# Designing a minibinder for cytidine deaminase

The target is cytidine deaminase from Tylenchoidea, an enzyme that converts cytidine to uridine.

Target sequence: MSSTISILTEEEKKLLIEQALNAQLNSYCPYSNFAVGAAILNSDGEIFKGVNVENASYGGTICAERSAICSAISTIGSKKFCPKGLCVTTNLPYPAAPCGICRQVLAEFGDYSILLYSTKTKDLNITSISELLPMGFSKKDIDKHEQMNKE

The site centers on the target's helical stretch from E11 to N26, with Y117, K120 and K122 nearby. The 90-residue binder meets it mainly through its first two helices.

Starting binder: SNEEDYELMENVLYRFEEVENSNQFDLVLGVFEYQLDFVPKDEDLVDLFYDIRDSFEENKDKFSKKDIKKMKKQLKKAEKKIEEYRKENQ

Predicted complex (target, then binder):
């Protein structure tokens, strides 16, 4: 691991977990009963929340993590959005990681701390984008390709 | 901060009032138990637990007997945590 991600303070971790739990209570999950909450701490200290919103058609479901990103970008715009940390809370019997699509969407905005919390076991797992998507496609790959095409 | 703690307490109570089954009840209590682990001694949290318990007793007939049994077990576990919370924060 060689990432230079920001270190979250204990107060920042508490805030992220509390805000993700608060969001989780509002989850719309009548089909799975799998409630997911998310909170993103931006580098300027703002918090943006998301919840899973299920649809009877699987393709219509939006995950909590993407919901939070949409909220953040719609509120402050992409230029000001620089995430410092994300917390995802679930009611599974383990700290569940984001799905592959959500990992790629999260990676678009850099490498940052990811807190995974289970309300069922009270376990917390702290990880990062780079740990969850070690060989993922990113803006860095696009920039490298563009650099190779310059002569 | 104290404001975020109280916002969470309020949402816990609000969502408890909308609970339809033991799975939803378990989620609400799970969030409440997180608060007991990370909020310094606060009689508002103790009061919240007893509000939840009293509301459950007043409204339990709207749930299935299976769900009532599970919810009582969940409440008993939470009450034990409340007793520990009060003792350890004095």
């Amino acid at each position: 691991m060689s990432s230079t991600i920001s270190i979250l303070t204990e107060e920042e971790k508490k805030l992220l977990i509390e805000q993700a739990l608060n969001a989780q209570l509002n989850s719309y999950c009548p089909y799975s009963n799998f409630a997911v909450g998310a909170a993103i701490l931006n580098s300027d200290g703002e918090i943006f929340k998301g919840v899973n919103v299920e649809n009877a058609s699987y393709g219509g479901t939006i995950c909590a993590e993407r919901s939070a990103i949409c909220s953040a970008i719609s509120t402050i715009g992409s230029k000001k959005f620089c995430p410092k940390g994300l917390c995802v809370t679930t009611n599974l019997p383990y700290p569940a990681a984001p799905c592959g699509i959500c990992r790629q969407v999260l990676a678009e905005f850099g490498d940052y701390s990811i807190l995974l919390y289970s309300t069922k076991t009270k376990d917390l797992n702290i990880t990062s984008i780079s740990e969850l998507l070690p060989m993922g496609f990113s803006k860095k790959d696009i920039d490298k390709h563009e650099q190779m095409n310059k002569e | 901060s104290n404001e975020e703690d109280y916002e969470l307490m309020e949402n816990v109570l609000y969502r408890f009032e909308e609970v339809e089954n033991s799975n939803q009840f378990d989620l609400v209590l799970g969030v409440f138990e997180y608060q007991l682990d990370f909020v310094p001694k606060d009689e508002d949290l103790v009061d919240l637990f007893y509000d939840i318990r009293d509301s459950f007793e007043e409204n339990k007939d709207k749930f299935s007997k299976k769900d009532i049994k599970k919810m009582k077990k969940q409440l008993k576990k939470a009450e034990k945590k409340i007793e520990e919370y009060r003792k350890e924060n004095q």

All structures and binding effects here, however plausible, are computed rather than measured. Each mutant is made from, and compared with, the best design so far, called the incumbent.

## Mutant 1

Q: What is D to E at position 5 predicted to do to affinity?

A: It leaves it about unchanged. Either acid, in binder helix 1, forms a salt bridge with target K14 while sitting near the like-charged target E18. The extra length brings no evident benefit, and D5 stays.

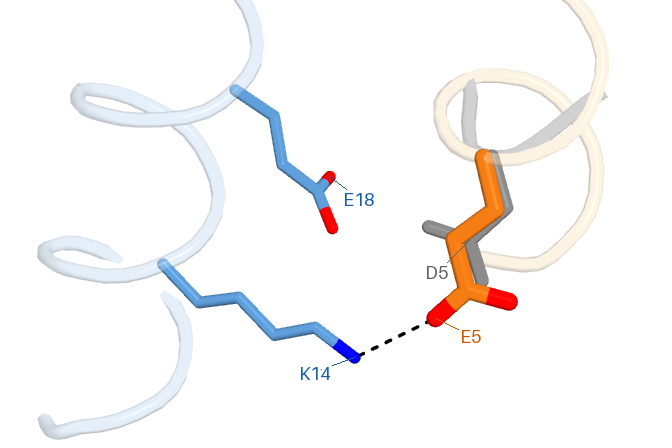
D to E at position 5 beside target K14 and E18, with the old side chain gray, the new one orange and target residues blue. These views use one predicted model apiece and draw its polar contacts as dashes; the description keeps to bonds found in a majority of the models.

## Mutant 2

Q: Is predicted binding tighter or looser after V to I at position 39?

A: Neither, really. In a binder loop, valine only grazes target E18, and isoleucine makes no lasting contact. The position seems peripheral, and V39 stays.

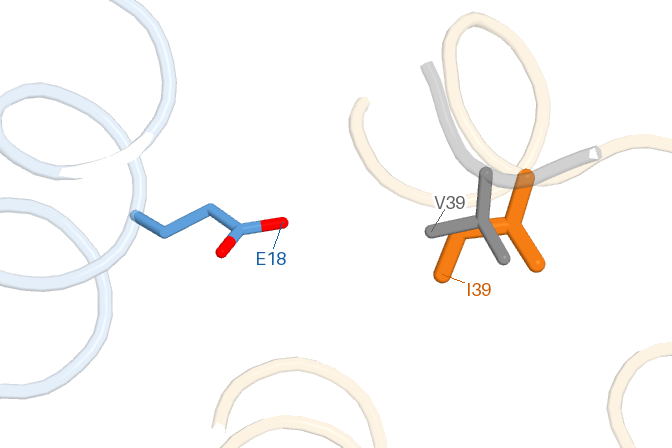
V to I at position 39, with target E18.

## Mutant 3

Q: Is V to K at position 31 a predicted gain-of-affinity edit?

A: No, it reduces affinity sharply. Binder V31, in helix 2, rests against target L21 and L25, whereas the mutant cannot be placed reliably on the target. Burying a charge against these leucines is probably costly. V31 stays.

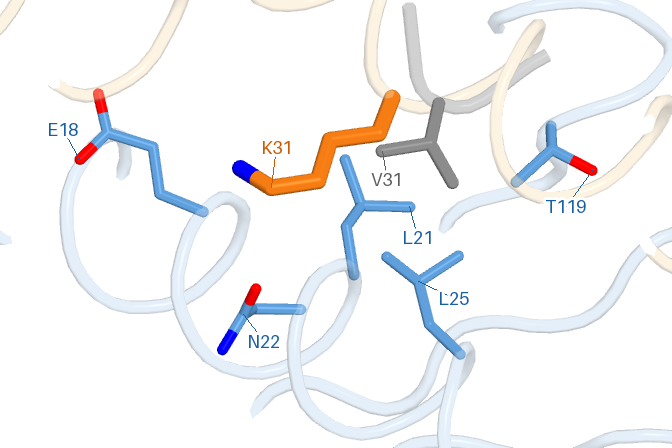
V to K at position 31, with target L21 and L25.

## Mutant 4

Q: What do E to S at position 7, R to A at 15, Y to L at 34 and F to I at 38 do to predicted affinity?

A: They lower it greatly, leaving no trustworthy model of the complex. In the incumbent, binder R15 hydrogen-bonds to target N26, and binder Y34 covers target I17, E18, L21 and Y117. Binder E7 and F38 only brush the target. Shrinking the two well-connected side chains may be the problem, but no edit is isolated and none is kept.

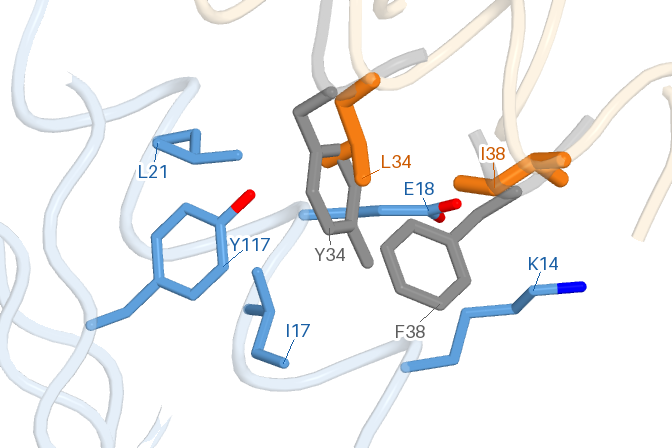
Y to L at position 34 and F to I at 38, with target K14, I17, L21 and Y117.

## Mutant 5

Q: Tighter or looser modelled binding after V to T at position 12?

A: Tighter. Threonine adds a hydroxyl at similar size, which may suit a partly exposed spot on binder helix 1. Both residues just skim target L25, however, so contacts do not explain the gain. This mutant becomes the incumbent.

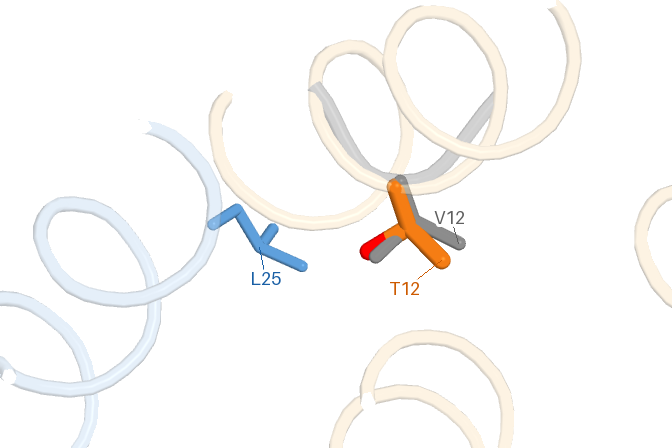
V to T at position 12, with target L25.

## Mutant 6

Q: Are E to Y at position 4, R to H at 15 and F to L at 32 together a predicted gain in affinity?

A: Yes, affinity improves. In binder helix 1, Y4 keeps glutamate's contact with target L15 and also reaches target Q19. Binder H15 retains arginine's packing on target L25 and N26 and its hydrogen bond to N26, adding another to the L25 backbone. Binder position 32 stays out of contact. The added contacts may help, though credit cannot be divided. All three edits carry forward.

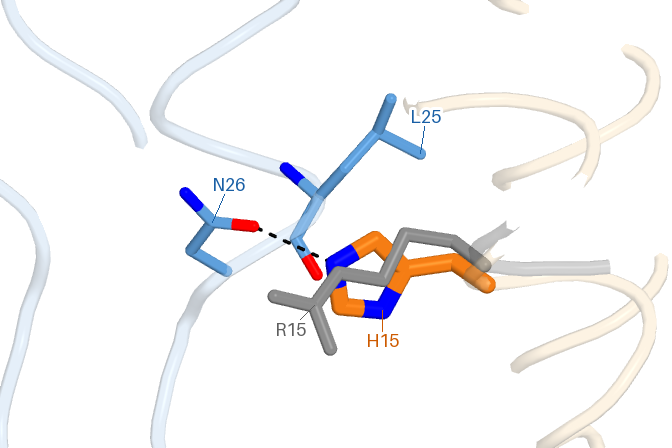
R to H at position 15, with target L25 and N26.

## Mutant 7

Q: What does D to R at position 5 do to computed affinity?

A: It lowers it. Binder D5 pairs with target K14, while arginine finds no steady partner. Losing that salt bridge is the likely cost, and D5 stays.

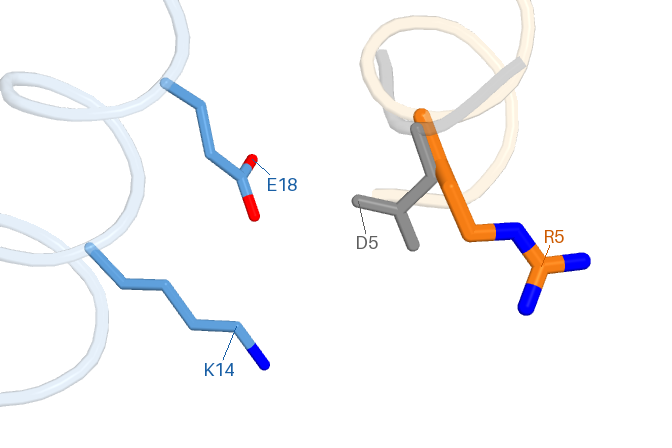
D to R at position 5, with target K14 and E18.

## Mutant 8

Q: Should we expect tighter or looser binding after Y to R at position 4?

A: Much looser. Arginine still touches target L15 but gives up target Q19. The salt bridge from binder D5 to target K14 also disappears, as does the hydrogen bond from binder N11 to target N26. Tyrosine may help seat helix 1 in this incumbent, and it stays.

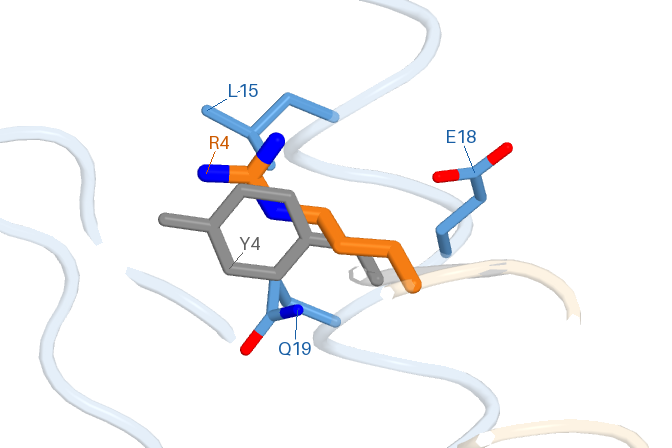
Y to R at position 4, with target L15, E18 and Q19.

## Mutant 9

Q: Is Y to L at position 4 a predicted gain-of-affinity edit?

A: No, affinity falls steeply. Leucine likewise keeps target L15 but misses Q19, and binder N11 again loses its bond to target N26. A nonpolar side chain alone apparently cannot replace tyrosine's reach here. The incumbent stands.

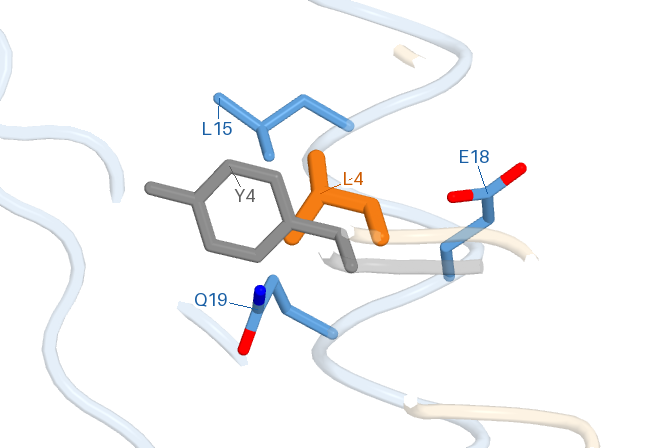
Y to L at position 4, with target L15, E18 and Q19.

## Mutant 10

Q: What do Y to R at position 4, N to A at 23, Q to F at 74 and K to L at 77 do to predicted affinity?

A: They raise it. Binder R4 again keeps only target L15. In helix 2, binder A23 packs against target N33, where asparagine had no stable contact. Binder positions 74 and 77, in helix 4, remain off the interface. Elsewhere, binder L8 gains target L21 and binder F38 gains target K14, while binder D26 loses its salt bridge to target K120, among other losses.

Because R4 alone did badly, the other edits presumably compensate, though which one matters is unknown. All four enter the incumbent.

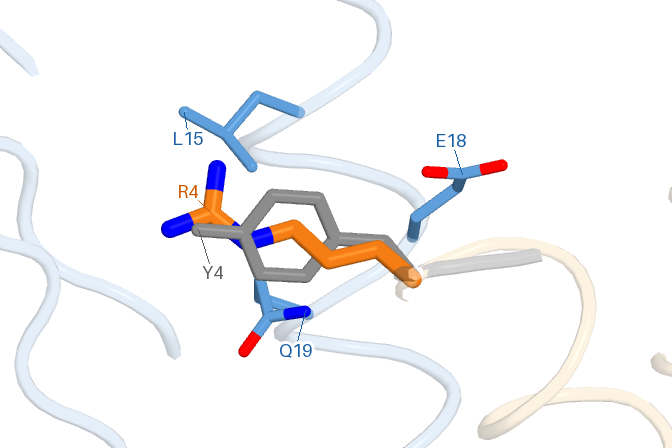
Y to R at position 4, with target L15, E18 and Q19.

## Mutant 11

Q: Tighter or looser predicted binding after L to H at position 8, L to S at 27 and Y to R at 34?

A: Far looser, with no dependable docked arrangement. In the incumbent, binder L8 and Y34 both lie against target E18 and L21, and binder L27 against target Q24 and L25. Making all three more polar probably dismantles the hydrophobic center of the interface. None is kept.

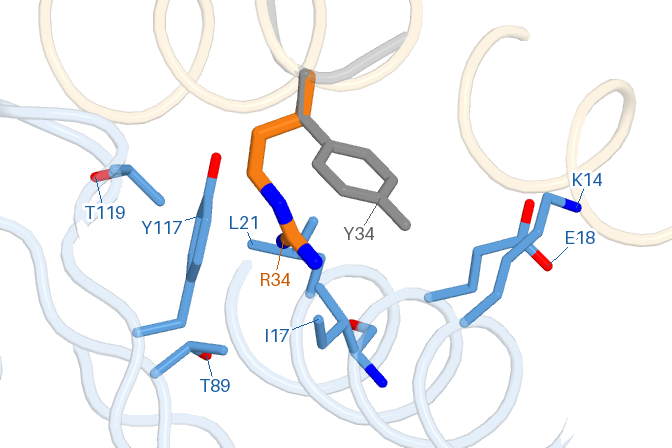
Y to R at position 34, overlaid on the incumbent's pose, with target I17, E18, L21 and Y117.

## Mutant 12

Q: Do T to S at position 12, L to F at 27 and E to R at 33 give a modelled gain in affinity?

A: No, they reduce it severely, and the binder's placement becomes uncertain. Serine trims a light contact with target L25, phenylalanine may crowd target Q24 and L25, and arginine replaces the acid paired with target K122. Any of these could contribute. The incumbent stands.

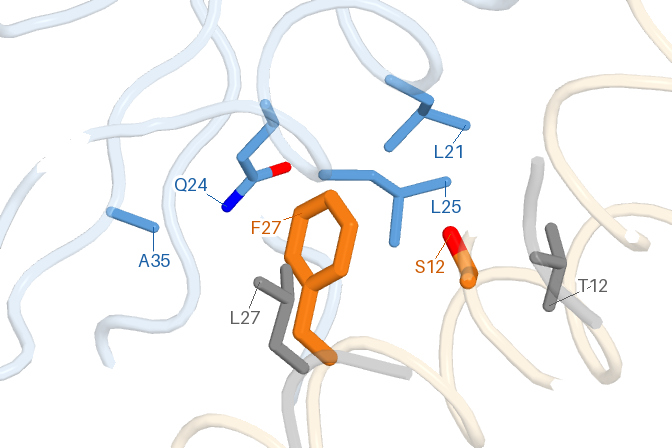
L to F at position 27 and T to S at 12, overlaid on the incumbent's pose, with target Q24, L25 and A35.

## Mutant 13

Q: What is N to D at position 59 expected to do to affinity?

A: It raises it. Neither residue in this binder loop holds a target contact, so the effect is presumably indirect. Binder R4 trades target L15 for a salt bridge with target E18, though near the like-charged K14. Binder T12 settles against target L25, while binder L8 loses target L21. D59 carries forward.

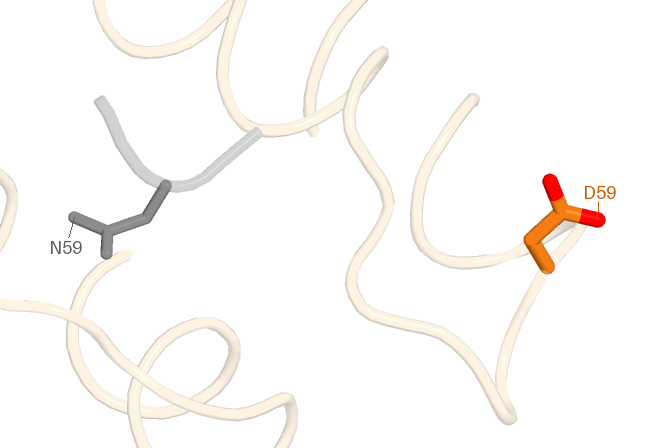
N to D at position 59, with the earlier binder overlaid on the new pose and no target residue close enough to draw.

## Mutant 14

Q: In this incumbent, is computed binding tighter or looser after D to R at position 5?

A: Much looser. Arginine now forms salt bridges with target E11 and E18, but replaces attraction to target K14 with repulsion. Binder E57 also loses its pairing with target K120. New salt bridges apparently do not repay these losses, and D5 stays.

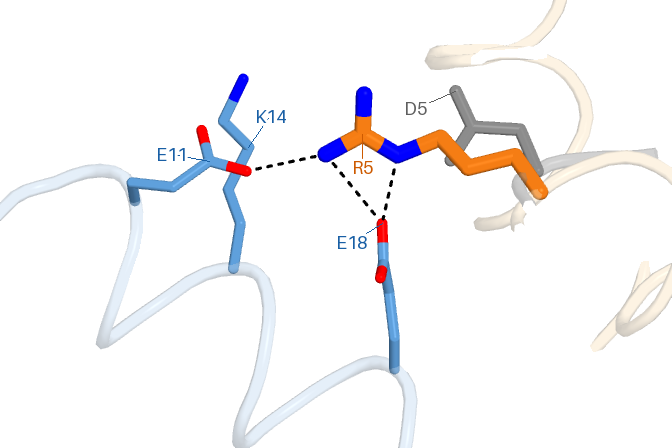
D to R at position 5, with target E11, K14 and E18.

## Mutant 15

Q: Is S to D at position 22 a predicted gain-of-affinity edit?

A: No, it reduces affinity greatly. Neither residue, in binder helix 2, steadily touches the target. Yet binder D26 and E57 both lose their salt bridges to target K120, and binder T12 leaves target L25. Despite some new helix 1 contacts, the extra acid may unsettle this end of the interface. S22 stays.

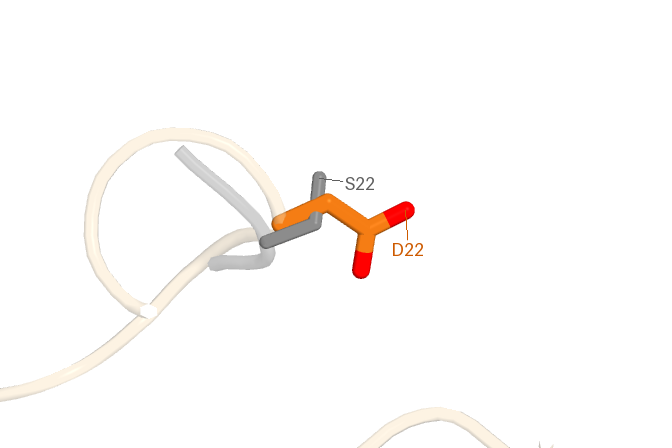
S to D at position 22, with no target residue close enough to draw.

## Mutant 16

Q: What do D to R at position 5, S to D at 22 and K to E at 60 do to predicted affinity?

A: They lower it. Binder R5 again swaps target K14 for E11 and E18, while binder positions 22 and 60 make no lasting contact. Binder D61 replaces E57 as a partner for target K120. That may explain why the loss is milder than with either of the first two edits alone. None is kept.

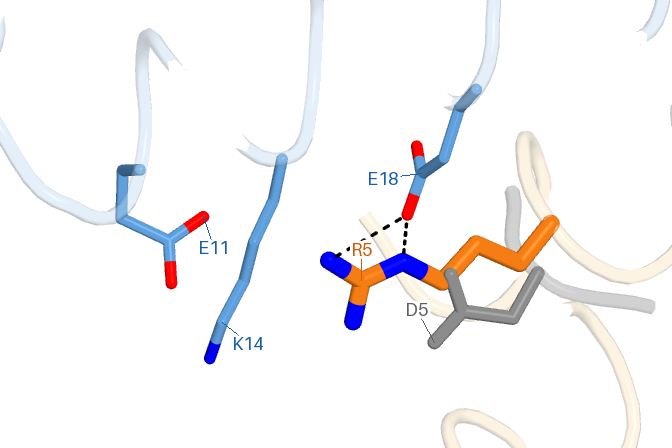
D to R at position 5, with target E11, K14 and E18.

## Mutant 17

Q: Tighter or looser modelled binding after Y to E at position 6, T to I at 12, H to R at 15 and E to K at 84?

A: Far looser. Binder I12 only grazes target N22 and L25, where threonine packed against L25. Binder R15 preserves the hydrogen bond to target N26, and binder positions 6 and 84 stay off the interface. Helix 1 gains hydrogen bonds to target N22 but loses its salt bridges to target K14 and E18, possibly a poor trade. No single edit can be blamed, and the incumbent stands.

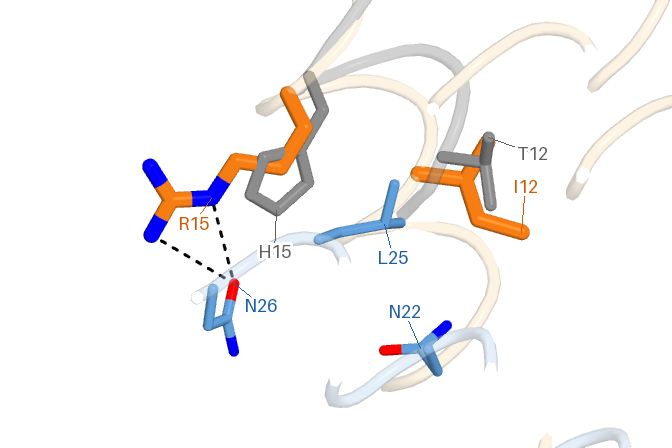
H to R at position 15 and T to I at 12, with target N22, L25 and N26.

## What the target wants

The best design is mutant 13, predicted to bind far better than the start. It carries R4, T12, H15, A23, L32, D59, F74 and L77.

Final binder: SNERDYELMENTLYHFEEVENSAQFDLVLGVLEYQLDFVPKDEDLVDLFYDIRDSFEEDKDKFSKKDIKKMKKFLKLAEKKIEEYRKENQ

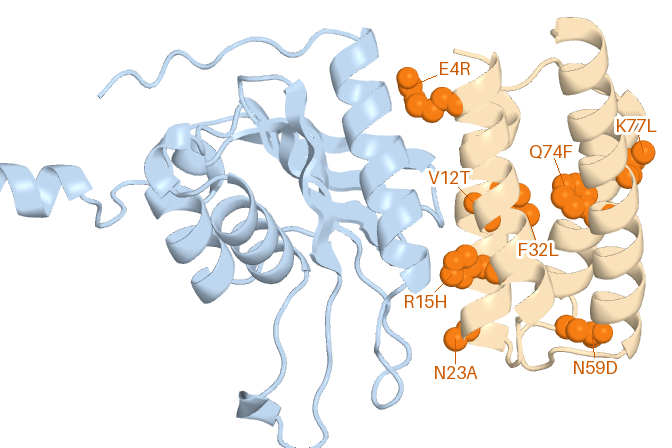
The final complex, with the target pale blue, the binder pale orange and side chains changed from the start as orange spheres.

The predictions favor a hydrophobic center, with binder L8, L27, V31 and Y34 covering the target surface around I17, L21 and L25. Of these, only V31 is tested alone. Beside them, the favored design has a small threonine at binder position 12 and a hydrogen-bonding histidine at 15, facing target L25 and N26.

Around the rim, the predictions favor acids facing target lysines: binder position 5 for K14, 26 and 57 for K120, and 33 for K122. Binder position 4 depends on context, with tyrosine preferred until accompanying edits accommodate arginine.

The predictions argue against lysine at binder position 31, arginine at 5, aspartate at 22, and shrinking or charging several central side chains together. They also favor checking the whole interface after every edit, since residues that never touch the target, such as binder D59, can still change modelled affinity.